Antibody Fv designs against a DNA ligase BRCT domain

The target, the BRCT domain of Idiomarina loihiensis DNA ligase: VQSDRLSGNTYVITGTLSTMTRDEAKSALEALGAKVASSVSKKTTALVAGENAGSKLTKAQSLGLDILDENALAELLSD

The starting Fv: VH: QVQLVESGPGRVKPSQTLSLTCTVSGDSISFIGLNWNWIRQPAGKELEWIGRIDSIETAYYNPSLKSRVTISVDRSKNEFSLTLNSVTAADTAVYFCGRNKRYPPGEYWGQGTLVTVSS VL: AIQMTQSPSTLSASVGDRVTITCRASQDVEGLLAWYQQKPGKAPKLLIYDVDTLRSGVPTRFSGSGSGTEFTLTISSLQPDDFASYYCQQLMIPSTFGRGTKVEIK

Modelled complex:
Amino acid sequence: VQSDRLSGNTYVITGTLSTMTRDEAKSALEALGAKVASSVSKKTTALVAGENAGSKLTKAQSLGLDILDENALAELLSD
Amino acid sequence: QVQLVESGPGRVKPSQTLSLTCTVSGDSISFIGLNWNWIRQPAGKELEWIGRIDSIETAYYNPSLKSRVTISVDRSKNEFSLTLNSVTAADTAVYFCGRNKRYPPGEYWGQGTLVTVSS
Amino acid sequence: AIQMTQSPSTLSASVGDRVTITCRASQDVEGLLAWYQQKPGKAPKLLIYDVDTLRSGVPTRFSGSGSGTEFTLTISSLQPDDFASYYCQQLMIPSTFGRGTKVEIK
């Protein structure tokens, strides 16, 4: 079942998540109407950063994007 | 009908702390993708970005002010605040709070509040 | 931080004139460039974001162009309401503004 709660939002997932796989996180976001992209851009709503997030985290910080940790992702998905 | 209203003292003595609050209505400080900014403008001078805080309370600051500035949120009151320590006359300016939305871009500013630093 | 050099600082013009204001960034801003109009005693008003995208409700006589480090705001035919100050802002972190351009009646 698809929702439009996150419609118009774009997320990037980077690093290793402890409670779900990146594919599971992607599917959960897409079920709520979000787009999940492979690279960070000015159109990105937020970066979901797990452990060892790397260069995508640095790029996201320089662009001033919201950086969601795994707890913030869980709160976003549960709404 | 997002509205932002700055509040705080209009005058602060040198070496003391400037504290301002921005009260937000029509939107939530907790929404992902919104950024809450402080910007200032001395009379007749350029706009200066002070810093921002996001919905998960991560703050970024202008490096020239970073040692003296703190931005924080009060989720229960739907407010965010600016604290600037050790003020001097150079800190006299109109202070604006603002909400920036990354995509699609959207921006709201408060009306501004003048803060004068004088003995 | 990325420095923004805005020119001219003051511009005298008549109604109907084409007005061009430029901003140069000290390094690439990745298209995070906005233009604002500000009238005395008021907060700045966003005109253009992402270099060339006009905000809803802004008259089409306003346009933006540029890429990389060089950016231009153009008013194709100046109107009485357009006498104001204009600022560019780059939105990388940390964000910076140009020094502004005051557009005055000739």

The site runs from a target helix carrying K59 to L63 into a loop from G64 to L68, with K42 and K43 on a neighboring loop. At the start, the heavy-chain CDRs lie mainly along G64 to L68, while the light chain meets the helix and K42. Numbering is sequential along each chain, with no antibody scheme applied. Residues marked heavy-chain or light-chain belong to the binder, and all others to the target. Every structure and outcome here is computed, and none has been confirmed by experiment.

Design 1. Heavy-chain R52G, in CDR-H2, ranks better than the starting Fv. The arginine lay against G64 and hydrogen bonded to its backbone, whereas glycine makes no lasting contact. The Fv shifts: heavy-chain D54 leaves the like-charged D66 to hydrogen bond with Q61, and heavy-chain S55 reaches the I67 backbone, though heavy-chain G33 loses its bond to D66. Relief of the repulsion between the aspartates may explain the gain. This becomes the working design.

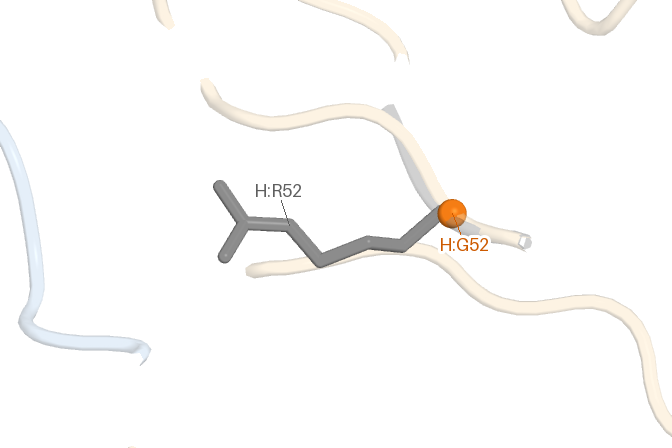
Heavy-chain R52G with the old binder laid onto the new pose and no target residue near enough to draw; close-ups show old side chains in gray, new ones in orange and target residues in blue. Throughout, dashed lines are the polar contacts of just the one model drawn; only those that persist from model to model count as bonds in the text.

Design 2. Light-chain I93T, in CDR-L3, ranks far worse than the working design and is dropped. The isoleucine made a backbone-to-backbone hydrogen bond with S62, and with threonine the complex cannot be placed reliably. Threonine could make the same bond, so the contacts do not explain a loss this large.

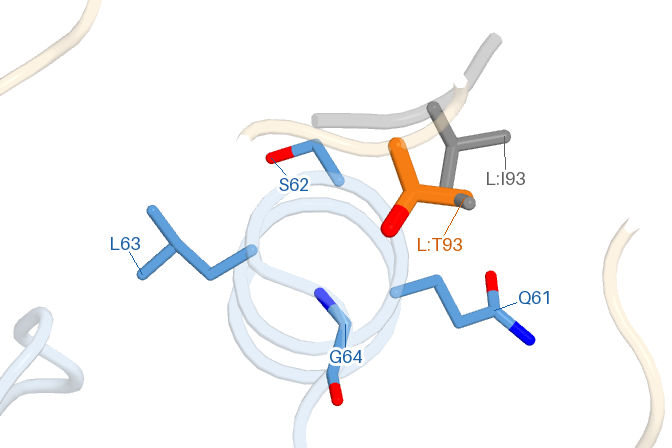
Light-chain I93T beside target Q61, S62, L63 and G64.

Design 3. Heavy-chain D54V is predicted to stabilize the complex. The aspartate's hydrogen bond to Q61 gives way to valine resting against D66, and the pose moves again. Heavy-chain S55 lets go of I67, but it and heavy-chain G33 now bond to D66 through their backbones, with heavy-chain I32 packed alongside. Removing the negative charge probably lets CDR-H2 settle beside D66. The edit joins the working design.

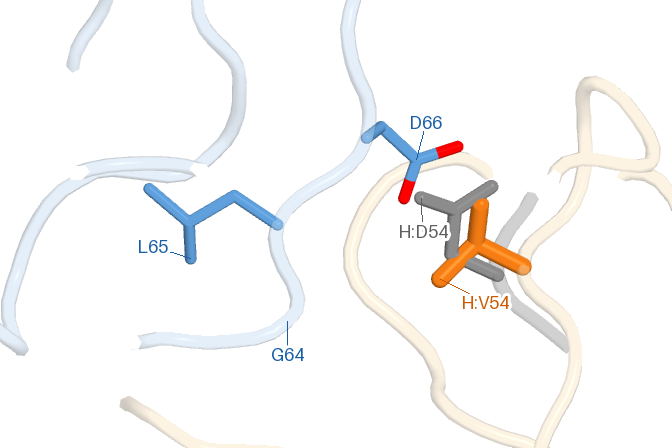
Heavy-chain D54V near target G64, L65 and D66, with the old binder laid onto the new pose.

Design 4. Heavy-chain R102Y, in CDR-H3, ranks worse. Arginine donated a hydrogen bond to the L63 backbone at the end of the helix, while tyrosine lies against K42 instead. The rigid ring may be a poor fit between those two residues. The edit is not kept.

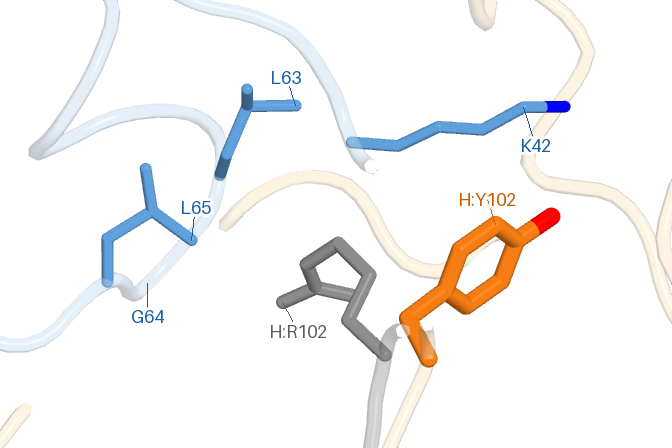
Heavy-chain R102Y among target K42, L63, G64 and L65.

Design 5. Heavy-chain S55K, Y60K and R102E together are predicted to destabilize the complex severely, and all are discarded. No dependable pose remains. In the working design these heavy-chain positions hydrogen bond to D66, the L65 backbone and the L63 backbone, respectively, and the tyrosine also covers Q61 and G64. Three contact points change charge at once, so no single edit can be blamed.

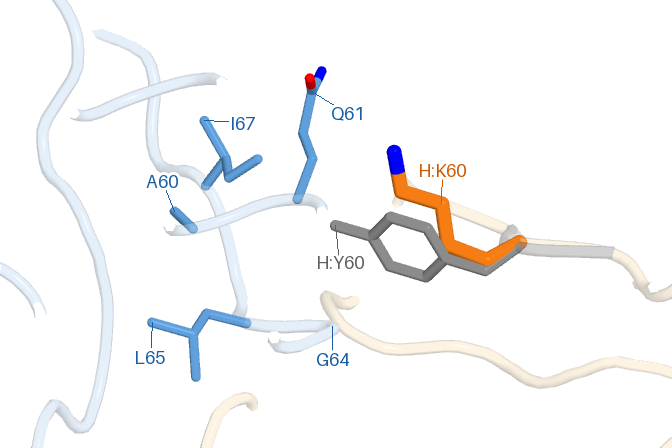
Heavy-chain Y60K near target A60, Q61, G64, L65 and I67, with the variant laid onto the earlier pose.

Design 6. Heavy-chain I56L, in CDR-H2, leaves the ranking about the same. Isoleucine touched I67 and L68. Leucine keeps L68, exchanges I67 for D66 and adds a backbone hydrogen bond to D66, apparently an even trade. The working design retains isoleucine.

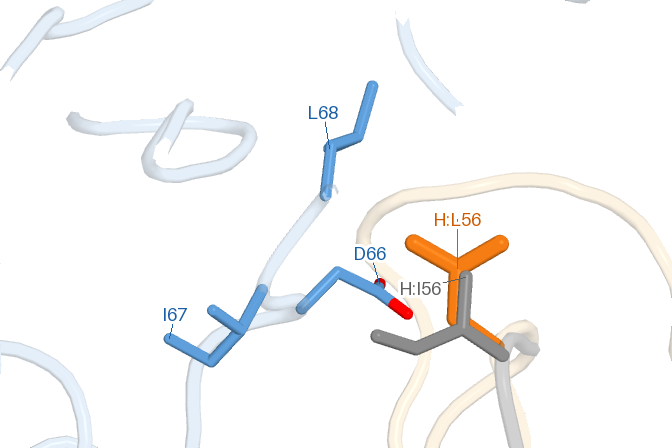
Heavy-chain I56L beside target D66, I67 and L68.

Design 7. Combining heavy-chain I32S and G33H with light-chain D50Q ranks far worse. The edited residues had supplied, in that order, packing against D66 and L68, a backbone hydrogen bond to D66 and a salt bridge with K42. The variant has no trustworthy pose. Lost nonpolar surface, crowding where glycine sat and the missing charge are all plausible causes, and cannot be separated. None of the edits is kept.

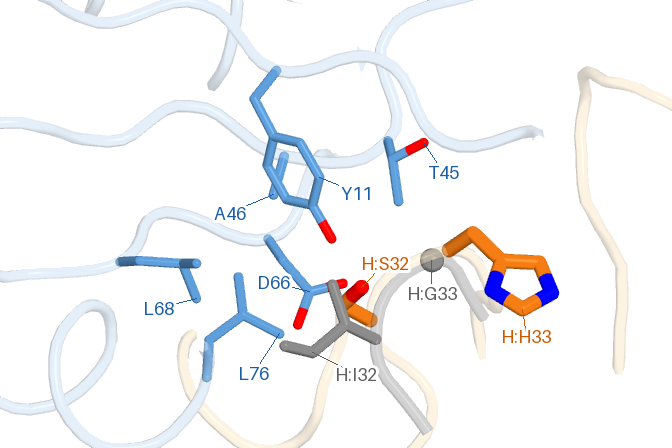
Heavy-chain I32S and G33H near target Y11, T45, A46, D66, L68 and L76, with the variant laid onto the earlier pose.

Design 8. Heavy-chain Y103I, in CDR-H3, makes no appreciable difference to the ranking. Both side chains lean on K43, suggesting that this contact does not need a ring. Heavy-chain R102 picks up L65, while CDR-H2 gives up some contact with G64, D66 and I67. The tyrosine stays.

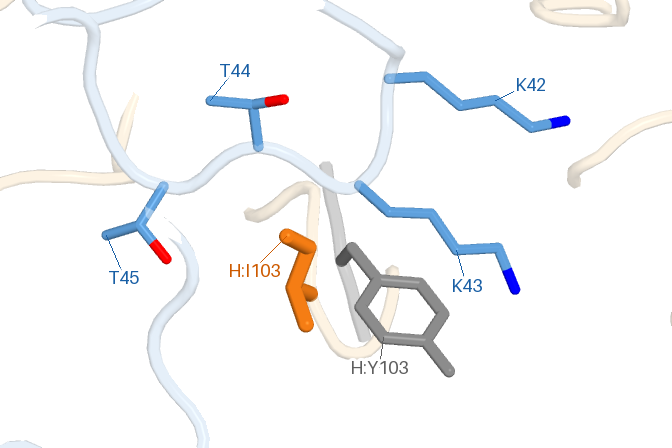
Heavy-chain Y103I beside target K42, K43, T44 and T45.

Design 9. Heavy-chain V54D, Y60F and Y103N are together predicted to destabilize the complex. The restored aspartate turns from D66 to Q61, phenylalanine keeps only the Q61 contact, and asparagine leaves K43 for hydrogen bonds with T45 and D66. The pose shifts, breaking the bonds from heavy-chain G33 to D66 and heavy-chain N35 to G64. This resembles design 3 in reverse, which makes the aspartate a likely contributor, though it is not isolated here. The working design is unchanged.

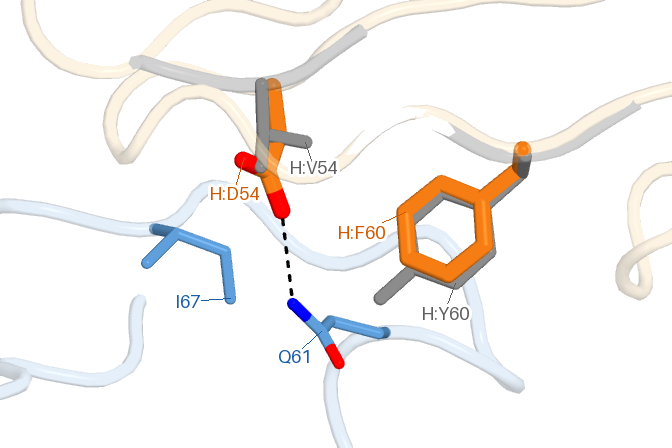
Heavy-chain Y60F and V54D with target Q61 and I67, the old binder laid onto the new pose.

Design 10. Heavy-chain I56T with R102L ranks far better. Threonine gives up the isoleucine's packing on I67 and L68 and hydrogen bonds to D66 through both backbone and side chain. Leucine trades the arginine's bond to the L63 backbone for packing against K42 and L63, and light-chain I93 takes over from light-chain M92 in touching L63. A hydroxyl suits an aspartate, and removing a positive charge near K42 may also help, but neither edit is tested alone. Both enter the working design.

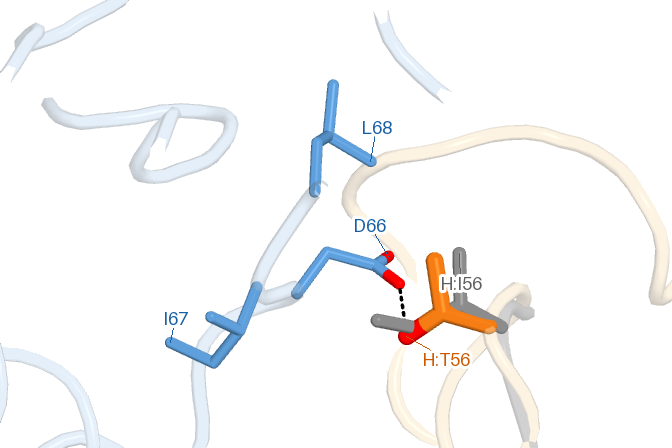
Heavy-chain I56T alongside target D66, I67 and L68.

Design 11. With heavy-chain I32L, in CDR-H1, the ranking is essentially unchanged. Leucine keeps the contacts with D66 and L68 but misses L76. Heavy-chain T56 packs onto D66 as heavy-chain S55 loses a hydrogen bond to it. Either aliphatic shape seems acceptable here, and the edit is not adopted.

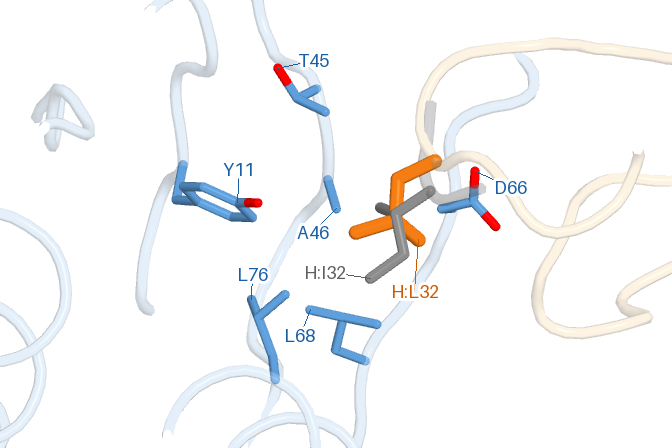
Heavy-chain I32L facing target Y11, T45, A46, D66, L68 and L76.

Design 12. The pair heavy-chain Y60G and Y103F ranks worse and is set aside. Glycine loses all that the tyrosine offered Q61, G64 and L65, while phenylalanine preserves the K43 contact. Heavy-chain L102 and light-chain I93 also come away from L63. Since heavy-chain position 103 tolerated isoleucine, the missing ring at heavy-chain position 60 is the likelier cause.

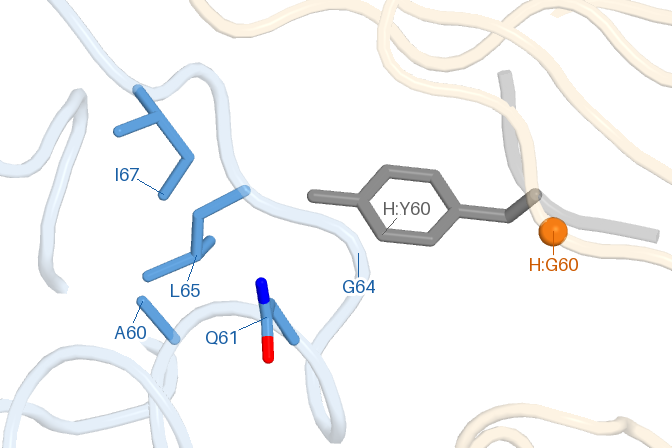
Heavy-chain Y60G near target A60, Q61, G64, L65 and I67.

Design 13. Heavy-chain Y60F ranks about level with the working design. The ring still covers Q61 and G64, and only the hydrogen bond to the L65 backbone disappears. Taken with design 12, this suggests that the ring's packing matters more than its hydroxyl. Tyrosine is retained.

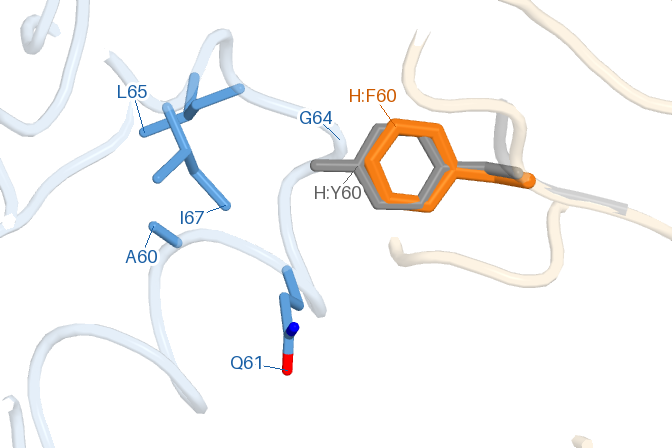
Heavy-chain Y60F against target A60, Q61, G64, L65 and I67.

Design 14. Heavy-chain L102I and Y103D, together with light-chain I93N, are predicted to destabilize the complex. The new isoleucine keeps K42 but swaps L63 for L65, and the aspartate forms a salt bridge with K43. Asparagine holds the backbone bond with S62 and adds one to the Q61 backbone, but no longer covers L63 or G64. Although light-chain M92 returns to L63, the new polar contacts may not repay the lost packing. The three edits are dropped without any being singled out.

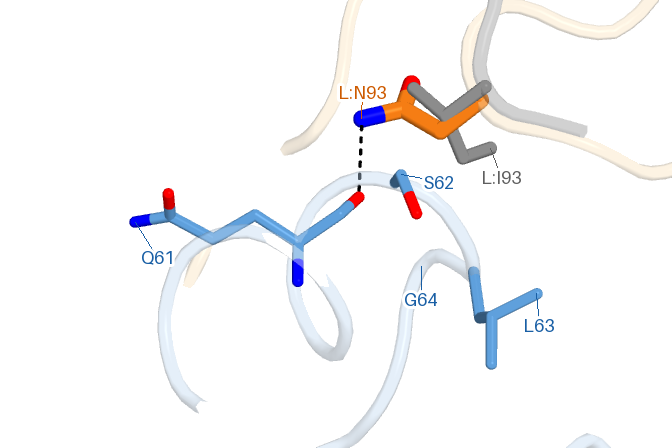
Light-chain I93N next to target Q61, S62, L63 and G64.

Design 15. Heavy-chain I32L and N35Q with light-chain I93Q rank better. The leucine adds Y11 to the contacts with D66, L68 and L76. Heavy-chain Q35 keeps the asparagine's bond to the G64 backbone, and light-chain Q93 keeps both the S62 backbone bond and the packing from S62 to G64. CDR-H2 gains packing on L65, D66 and I67, while heavy-chain S55 loses a bond to D66 and heavy-chain L102 leaves L63. Heavy-chain I32L was neutral alone, so the gain probably involves one or both glutamines, perhaps through a closer fit along the loop. All three edits are carried forward.

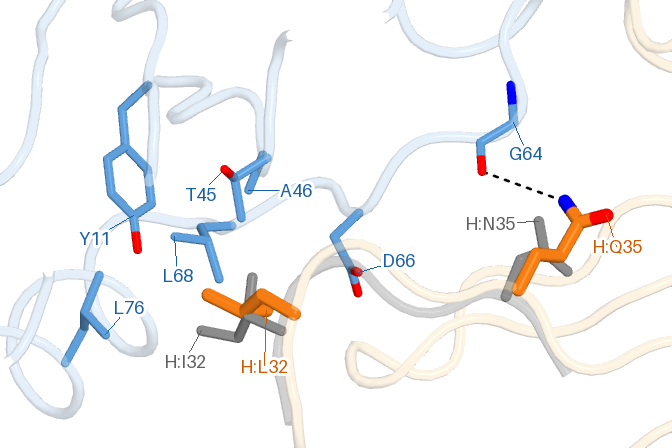
Heavy-chain I32L and N35Q with target Y11, T45, A46, G64, D66, L68 and L76.

Design 15 is the best overall, ranking far better than the start with a confidently predicted interface. It carries heavy-chain I32L, N35Q, R52G, D54V, I56T and R102L, plus light-chain I93Q.

The final Fv: VH: QVQLVESGPGRVKPSQTLSLTCTVSGDSISFLGLQWNWIRQPAGKELEWIGGIVSTETAYYNPSLKSRVTISVDRSKNEFSLTLNSVTAADTAVYFCGRNKLYPPGEYWGQGTLVTVSS VL: AIQMTQSPSTLSASVGDRVTITCRASQDVEGLLAWYQQKPGKAPKLLIYDVDTLRSGVPTRFSGSGSGTEFTLTISSLQPDDFASYYCQQLMQPSTFGRGTKVEIK

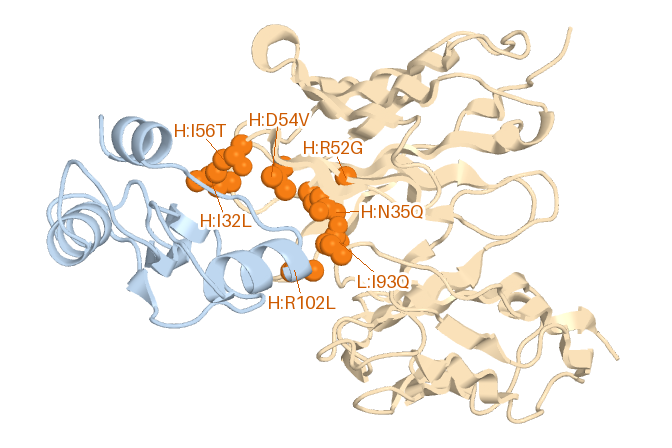
The whole final complex, with the target in pale blue, the binder in pale orange and side chains that differ from the start as orange spheres.

The predictions favor a binder that surrounds D66 with uncharged hydrogen-bond partners, here the backbones of heavy-chain G33, S55 and T56 and the threonine's hydroxyl. They prefer glycine to arginine at heavy-chain 52 and valine to aspartate at heavy-chain 54. Around that center they favor an aliphatic side chain at heavy-chain 32 against L68 and L76, an amide at heavy-chain 35 for the G64 backbone, and an aromatic ring at heavy-chain 60 over Q61 and G64. Leucine at heavy-chain 102 appears to suit K42, though it is tested only alongside another edit, and heavy-chain 103 accepts tyrosine or isoleucine against K43.

On the helix side, the favored designs have isoleucine or glutamine at light-chain 93, bonding to the S62 backbone and covering L63 and G64. The final model also has salt bridges from light-chain E30 to K59 and light-chain D50 to K42, although neither is probed alone. The predictions argue against an acidic side chain beside D66, tyrosine at heavy-chain 102, threonine at light-chain 93 and, less directly, removing the ring at heavy-chain 60.